An antibody at this site on a LytTR family transcriptional regulator from an Acidobacteriota bacterium has to cover exposed leucines and aromatic rings while accommodating the lysines and a glutamate among them. Burying the first group favors binding, but burying a charge without a partner is costly.

Target sequence: MRRVLEEVRSAAAPPKYLKRLAVKNASHTFILQTDEIDWIGAAGNYVELHVGRETHLIRERLSHLEQKLDPEKFARVHRSTIVRVERIKTLHPLFNGDYLIVLHTGAKLNASRIYQEKLLSLLTE

Starting Fv: VH: EVKLVESGGGLVKPGGSLKLSCTASGIIVRLHEMSWVRQIPEKRLEWVASIDTDGNIYYPDSVKGRFTISRDNVRNILYLQMSSLRSEDTALYYCARRLLFEYWGQGTLVTVSS VL: DIVMTQAAFSNPVTLGTSASISCRSTKSLQRPNQVISLYWYLQKPGQSPQLLIYQVSNRASGVPDRFSSSGSGTDFTLRISRVEAEDVGVYYCAQDLGVLATFGGGTKLEIK

Co-folded model of the target and the binder:
Amino acid sequence: MRRVLEEVRSAAAPPKYLKRLAVKNASHTFILQTDEIDWIGAAGNYVELHVGRETHLIRERLSHLEQKLDPEKFARVHRSTIVRVERIKTLHPLFNGDYLIVLHTGAKLNASRIYQEKLLSLLTE
Amino acid sequence: EVKLVESGGGLVKPGGSLKLSCTASGIIVRLHEMSWVRQIPEKRLEWVASIDTDGNIYYPDSVKGRFTISRDNVRNILYLQMSSLRSEDTALYYCARRLLFEYWGQGTLVTVSS
Amino acid sequence: DIVMTQAAFSNPVTLGTSASISCRSTKSLQRPNQVISLYWYLQKPGQSPQLLIYQVSNRASGVPDRFSSSGSGTDFTLRISRVEAEDVGVYYCAQDLGVLATFGGGTKLEIK
Repeated sequence: MRRVLEEVRSAAAPPKYLKRLAVKNASHTFILQTDEIDWIGAAGNYVELHVGRETHLIRERLSHLEQKLDPEKFARVHRSTIVRVERIKTLHPLFNGDYLIVLHTGAKLNASRIYQEKLLSLLTE
Repeated sequence: EVKLVESGGGLVKPGGSLKLSCTASGIIVRLHEMSWVRQIPEKRLEWVASIDTDGNIYYPDSVKGRFTISRDNVRNILYLQMSSLRSEDTALYYCARRLLFEYWGQGTLVTVSS
Repeated sequence: DIVMTQAAFSNPVTLGTSASISCRSTKSLQRPNQVISLYWYLQKPGQSPQLLIYQVSNRASGVPDRFSSSGSGTDFTLRISRVEAEDVGVYYCAQDLGVLATFGGGTKLEIK
């Protein structure tokens, strides 16, 4: 009972989620809206922000960025990847229990068994 | 159980036309990226056309402008309309699902010869 | 276009011994954080191609564990331990990195 009430109360007052990111390159900084992002990949001490056919690097850990992003819109699907759920074109079960994600841009990502539960729950809503 | 059955192959002269069909069961053609792949007997396989779930269509340069992929979503049939046929188009033509190319029909033979 | 290159045949093998089949691509099939869309197929005489391996190293359903595959970048290898008579046929590698899918020329495996 108490555990259920705590979960309900937490959902009733969700924290604000990141809506914009500053992206720095050698010449300038620009502002990227999180709703422009298709998917995010780990790259050492950086993450790759994939926006259409472009890739932008920011210094960040994937797990830290995951916590800042809207969990209704972004799902961690692999130890190294986060996907924006509405950008998924198709989702296909693979023989090994993973899923193959095909994005509208044609990018292909696996959702591993360890990380796929959240993604699948969002798609049943 | 997925089954893909190709038909419509035959003998045709250079410059001619032919329309292939792939009747699908156990799979809904509209919901997958579907492809035609051809094979000169016991030789290389060549992808020649795809249509994806959004209806986008893709061809290699070798057939672009001569081949047209299409589908009938009501009857669950994939088509390949071939025109301006050449001797090098002689092959066994397979219908396949492109995801992993894991489902194939048995193929239908197209022979382009004088 | 990404060209996939295989030798046309391997030497005939004795039953119960191992065989290796190589596949090389003209460009790296790796994209950071994306799947490596490299596949292996067996075409037995008179049959359609049959998927053996997907995404470099994963066996398809029903494929025995004596089939294995590895590789990265441009170089990939299929290994068959304890070759059996039903392994006779032509082995194809394929890539599906972008719009244009391409297949290797095939490597014929024969039993002595």

All structures and binding outcomes here were computed, and none was measured. Numbering is sequential along each chain, not by an antibody scheme. Each round started from, and was compared with, the best design so far.

## Round 1

Heavy-chain D54→E with light-chain V35→P was predicted to strengthen binding, and both were kept. The longer acid traded a salt bridge to target K89 for packing against it and a hydrogen bond to H104. Proline, lacking an amide hydrogen, lost valine's backbone hydrogen bond to target K108, as well as its contact with L100, but still lay against K108, L109 and N110. It may have stiffened CDR-L1, though either substitution could explain the gain.

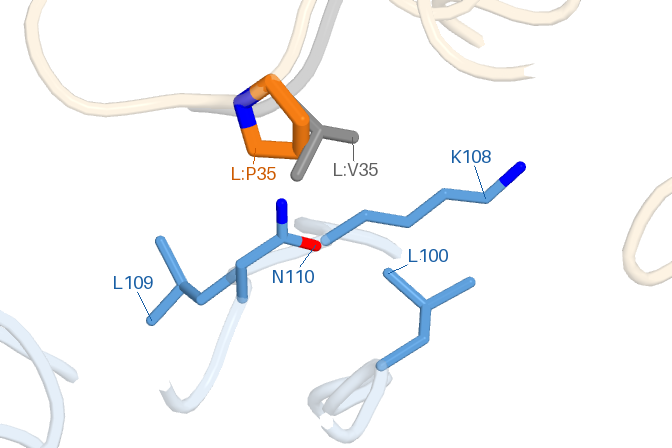
Light-chain V35→P beside target L100, K108, L109 and N110, with the old side chain gray, the new one orange and the target blue. Only one of the repeated predictions is pictured each time, with dashes for its possible hydrogen bonds; the text follows the consensus of the predictions, so the two can differ.

## Round 2

Light-chain S37→A and A60→N made binding much less likely, by the model, and were dropped. S37 had grazed target K108, and A60 had rested on F95. The variant could not be placed reliably, so its contacts offered no explanation.

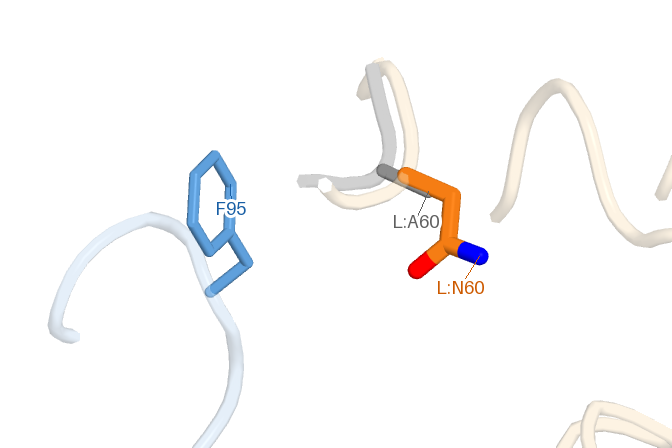
Light-chain A60→N with target F95.

## Round 3

Heavy-chain E54→T with light-chain Q34→D was predicted to be strongly deleterious and was discarded. No dependable binding mode emerged. Threonine may have been too short to replace E54 at target K89 and H104, while aspartate put a charge where Q34 had lain against W39.

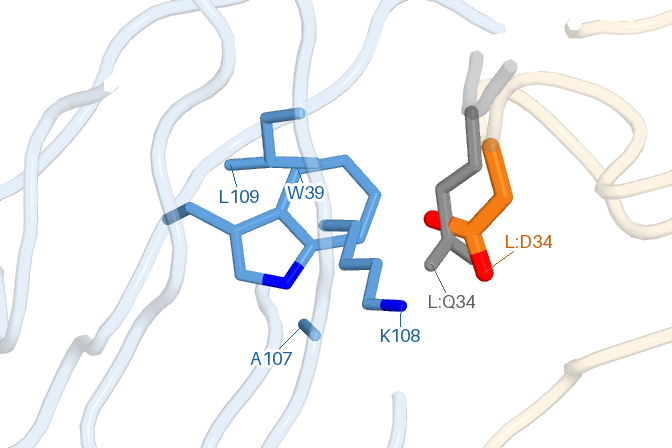
Light-chain Q34→D near target W39, A107, K108 and L109.

## Round 4

With heavy-chain L99→I alone, the antibody was predicted to bind more tightly, and the substitution was carried forward. Both isomers packed against target H92 and L100. Perhaps the β-branched shape fitted better or steadied CDR-H3, but the contacts did not show why.

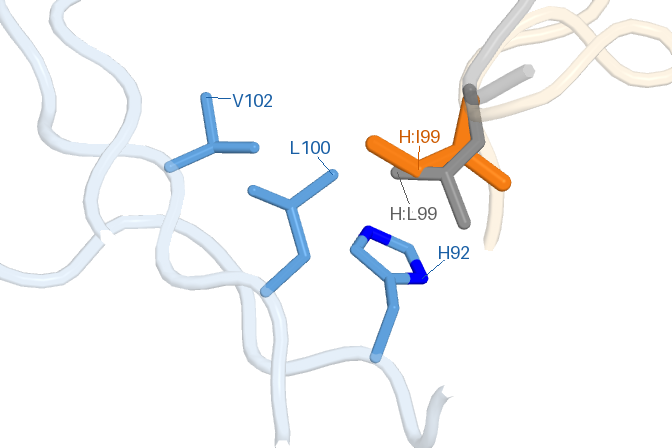
Heavy-chain L99→I beside target H92, L100 and V102.

## Round 5

Heavy-chain L100→Q was predicted to weaken binding and was not kept. Leucine had covered target L94 and F95, whereas glutamine only brushed H92 and L94. Neighboring heavy-chain I99 also lost contact with target L100. A polar amide was probably a poor match for this hydrophobic patch.

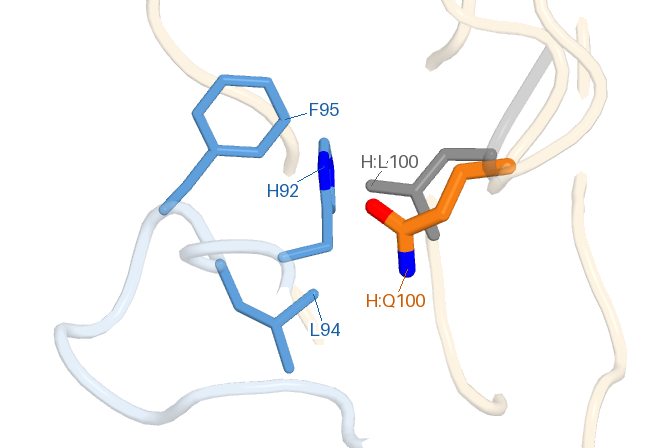
Heavy-chain L100→Q with target H92, L94 and F95.

## Round 6

The model made binding less likely with heavy-chain I99→L and light-chain D96→N, so neither was retained. Leucine touched the same residues as isoleucine but undid round 4. Asparagine kept the backbone hydrogen bond to target K108 but, being neutral, lost the salt bridge, and light-chain P35 also slipped off that lysine. Both substitutions may have contributed.

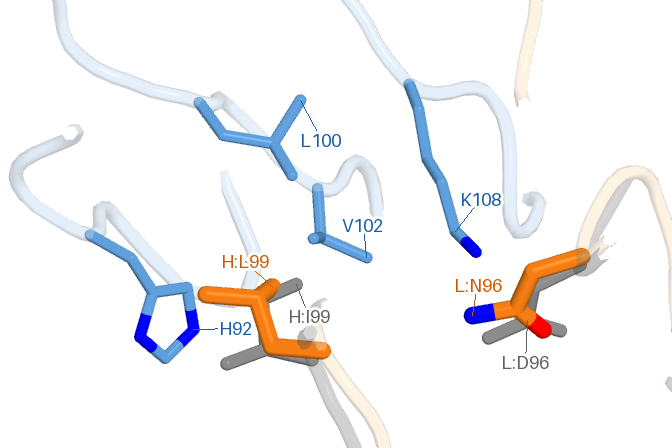
Heavy-chain I99→L and light-chain D96→N with target H92, L100, V102 and K108.

## Round 7

Light-chain P32→R and N58→G were together predicted to be beneficial and joined the best design so far. Proline had only skimmed target W39 and E48, while arginine packed against A43 and formed a salt bridge with E48. Glycine gave up a marginal contact with target N96. The new charge pair was a plausible source of the gain, but it was not tested alone.

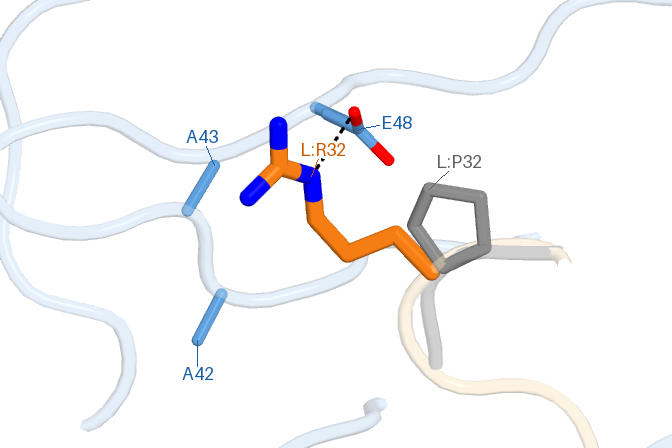
Light-chain P32→R beside target A42, A43 and E48.

## Round 8

Combining heavy-chain L100→A with light-chain Y54→I gave much weaker predicted binding, and the pair was rejected. Both original residues had packed against target L94 and F95, and the tyrosine had also hydrogen-bonded to the N96 backbone. The model found no convincing complex, perhaps because shrinking both left too little to cover that patch.

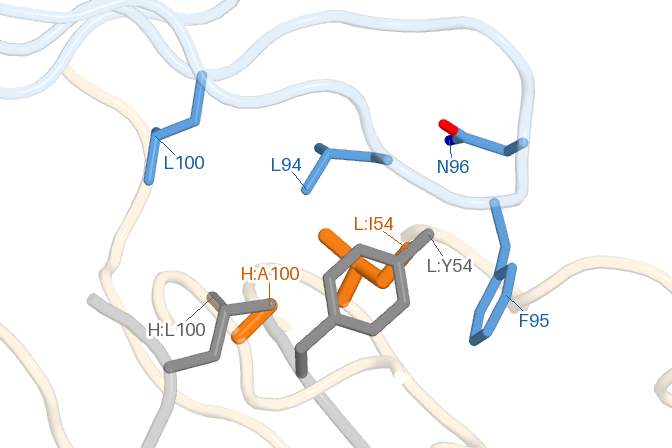
Light-chain Y54→I and heavy-chain L100→A with target L94, F95, N96 and L100.

## Round 9

Light-chain Q55→H with A60→R was predicted to be neutral and was not adopted. Histidine exchanged a hydrogen bond to target N110 for packing on L94 and L100, and arginine, like alanine, lay against F95. Heavy-chain E102 gained contact with F95 as light-chain L51 lost it, and light-chain P35 left target K108 and N110. Gains and losses may have cancelled.

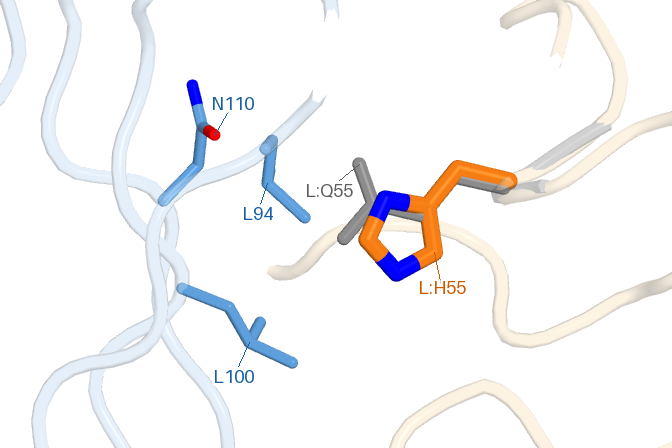
Light-chain Q55→H near target L94, L100 and N110.

## Round 10

Heavy-chain D52→Y and light-chain Q34→I yielded an antibody predicted to bind more weakly, which was set aside. Isoleucine preserved the packing on target W39, but tyrosine forfeited the salt bridge to K89 and hardly reached it. Heavy-chain E54 took over that bridge at the expense of its bond to target H104, and heavy-chain I99 lost target L100.

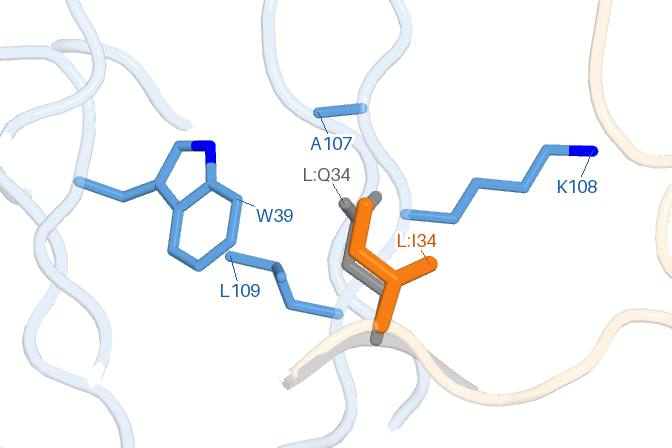
Light-chain Q34→I with target W39, A107, K108 and L109.

## Round 11

On its own, light-chain Y54→R was predicted to weaken binding sharply, so the tyrosine stayed. The variant had no trustworthy pose. A flexible, charged side chain presumably could not replace a ring that lay on target L94 and F95 and presented a hydroxyl to the N96 backbone.

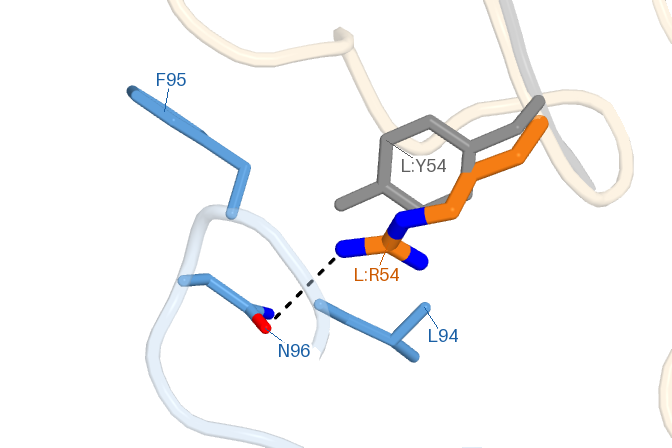
Light-chain Y54→R beside target L94, F95 and N96.

## Round 12

Light-chain S61→T left predicted binding about the same and was not taken up. Both residues packed against target F95, and the extra methyl apparently added little.

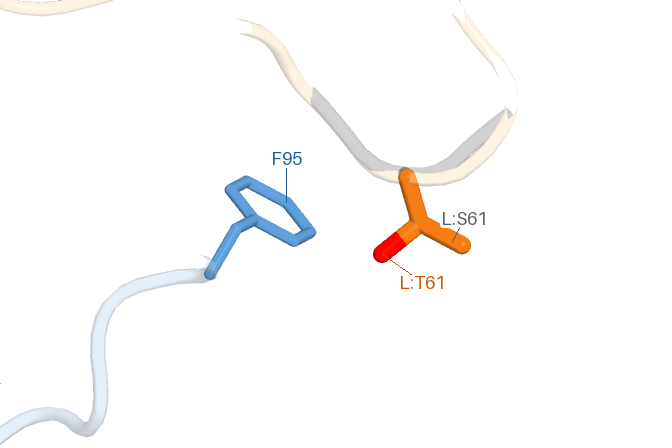
Light-chain S61→T with target F95.

## Round 13

Heavy-chain T53→V was neutral in the model, and threonine remained. The similarly shaped valine kept the contact with target T90 and added one with K89, suggesting that the hydroxyl was dispensable.

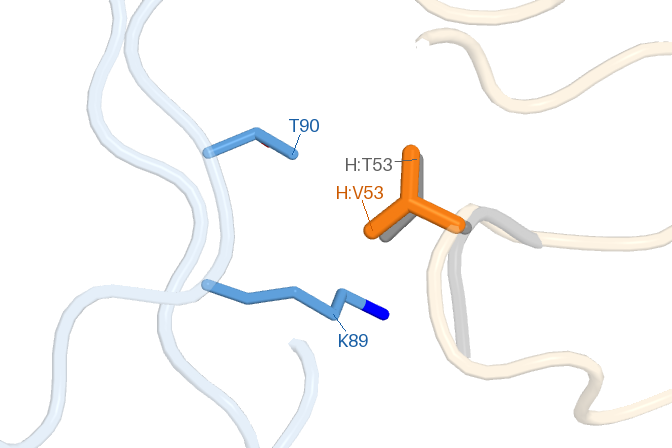
Heavy-chain T53→V next to target K89 and T90.

## Round 14

Heavy-chain D52→Y with light-chain D96→E was predicted to be deleterious and was dropped. The tyrosine again lost the bridge to target K89, with the same shifts at heavy-chain E54 and I99 as in round 10. Glutamate kept the backbone hydrogen bond to target K108 but not the salt bridge, so charge alone did not preserve that pairing. Neither aspartate was ever replaced alone, leaving their shares uncertain.

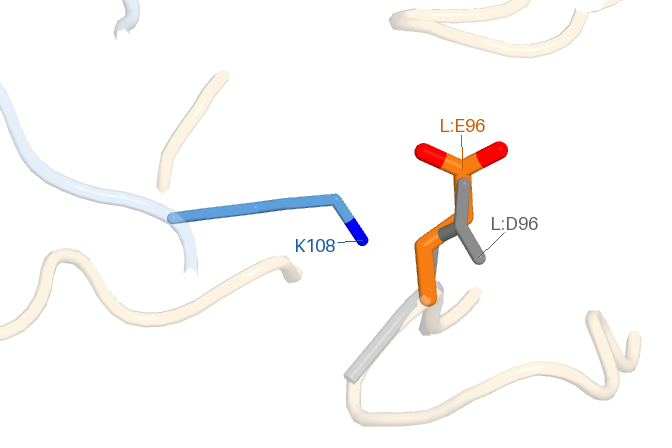
Light-chain D96→E with target K108.

## Round 15

Light-chain R59→Y and S61→R made binding neither appreciably more nor less likely, by the model, and were not retained. Tyrosine grazed target F95 as arginine had, R61 packed on it as serine had, and heavy-chain E102 gained contact with it. This edge of the interface seemed tolerant of size and charge.

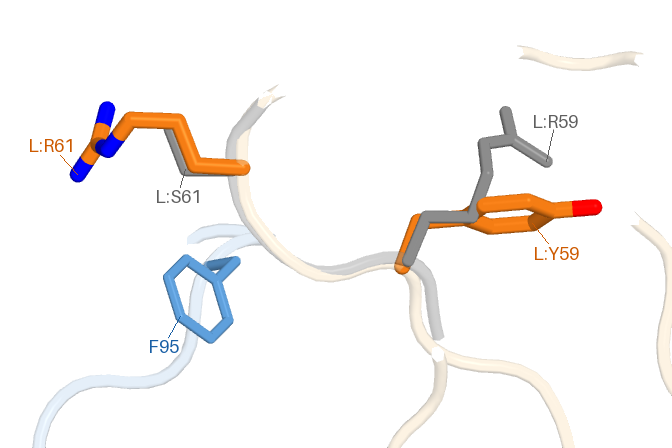
Light-chain S61→R and R59→Y near target F95.

## Round 16

Light-chain S37→N with Y54→M was predicted to bind far more weakly and was rejected. N37, like serine, scarcely met target K108. Methionine still packed on target L94 and F95 but lost the hydrogen bond to the N96 backbone. Light-chain N33 lost target S80 and T81, light-chain Q34 left W39, and heavy-chain R98 came close to the like-charged K108. New hydrogen bonds from light-chain R31 to the K108 backbone and from N33 to E48 apparently did not compensate. Losing the tyrosine was the likelier cause, given round 11, although the other S37 variant had also fared badly.

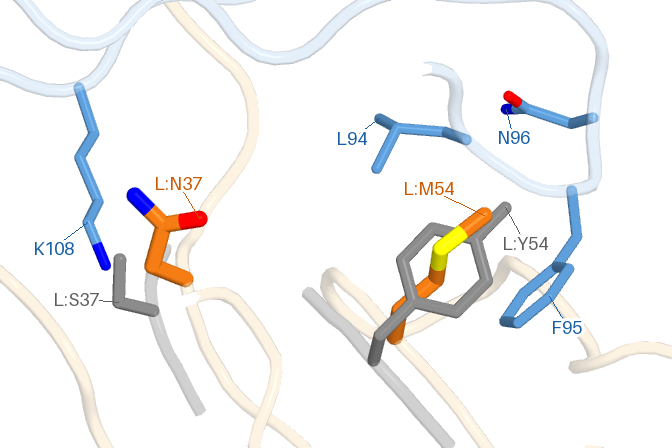
Light-chain Y54→M and S37→N with target L94, F95, N96 and K108.

## What this target wants

The best design overall came from round 7 and was predicted to bind far more tightly than the start, with a confidently modelled interface. It carried heavy-chain D54→E and L99→I, and light-chain P32→R, V35→P and N58→G.

Final design: VH: EVKLVESGGGLVKPGGSLKLSCTASGIIVRLHEMSWVRQIPEKRLEWVASIDTEGNIYYPDSVKGRFTISRDNVRNILYLQMSSLRSEDTALYYCARRILFEYWGQGTLVTVSS VL: DIVMTQAAFSNPVTLGTSASISCRSTKSLQRRNQPISLYWYLQKPGQSPQLLIYQVSGRASGVPDRFSSSGSGTDFTLRISRVEAEDVGVYYCAQDLGVLATFGGGTKLEIK

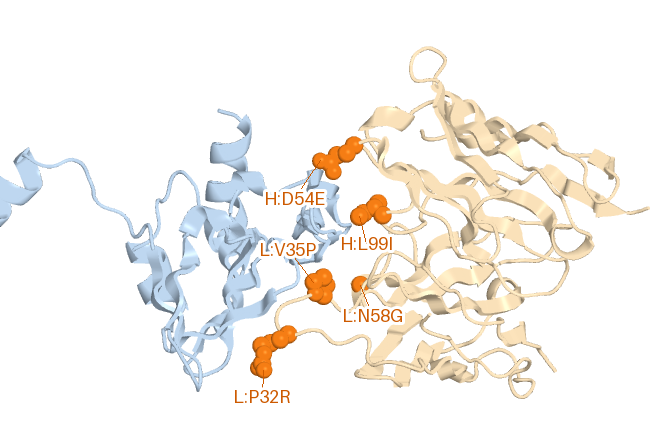
The final complex, with the target pale blue, the antibody pale orange and side chains that differ from the start as orange spheres.

The predictions favored a hydrophobic core, with light-chain Y54 and heavy-chain L100 over target L94 and F95, and heavy-chain I99 against target H92 and L100. Around it they favored matched charges, though the evidence came from paired substitutions: heavy-chain D52 at target K89, light-chain D96 at K108 and light-chain R32 at E48, with heavy-chain E54 reaching H104. Light-chain N33, never varied, hydrogen-bonded to target S80 and the A42 backbone, while light-chain Q34 and P35 packed on W39 and K108–N110, respectively.

By the model, a design should avoid replacing light-chain Y54, making heavy-chain L100 polar or breaking the lysine salt bridges, and should treat light-chain S37 with caution. Heavy-chain T53 and light-chain Q55, R59 and S61 accepted the substitutions tried, without predicted gain.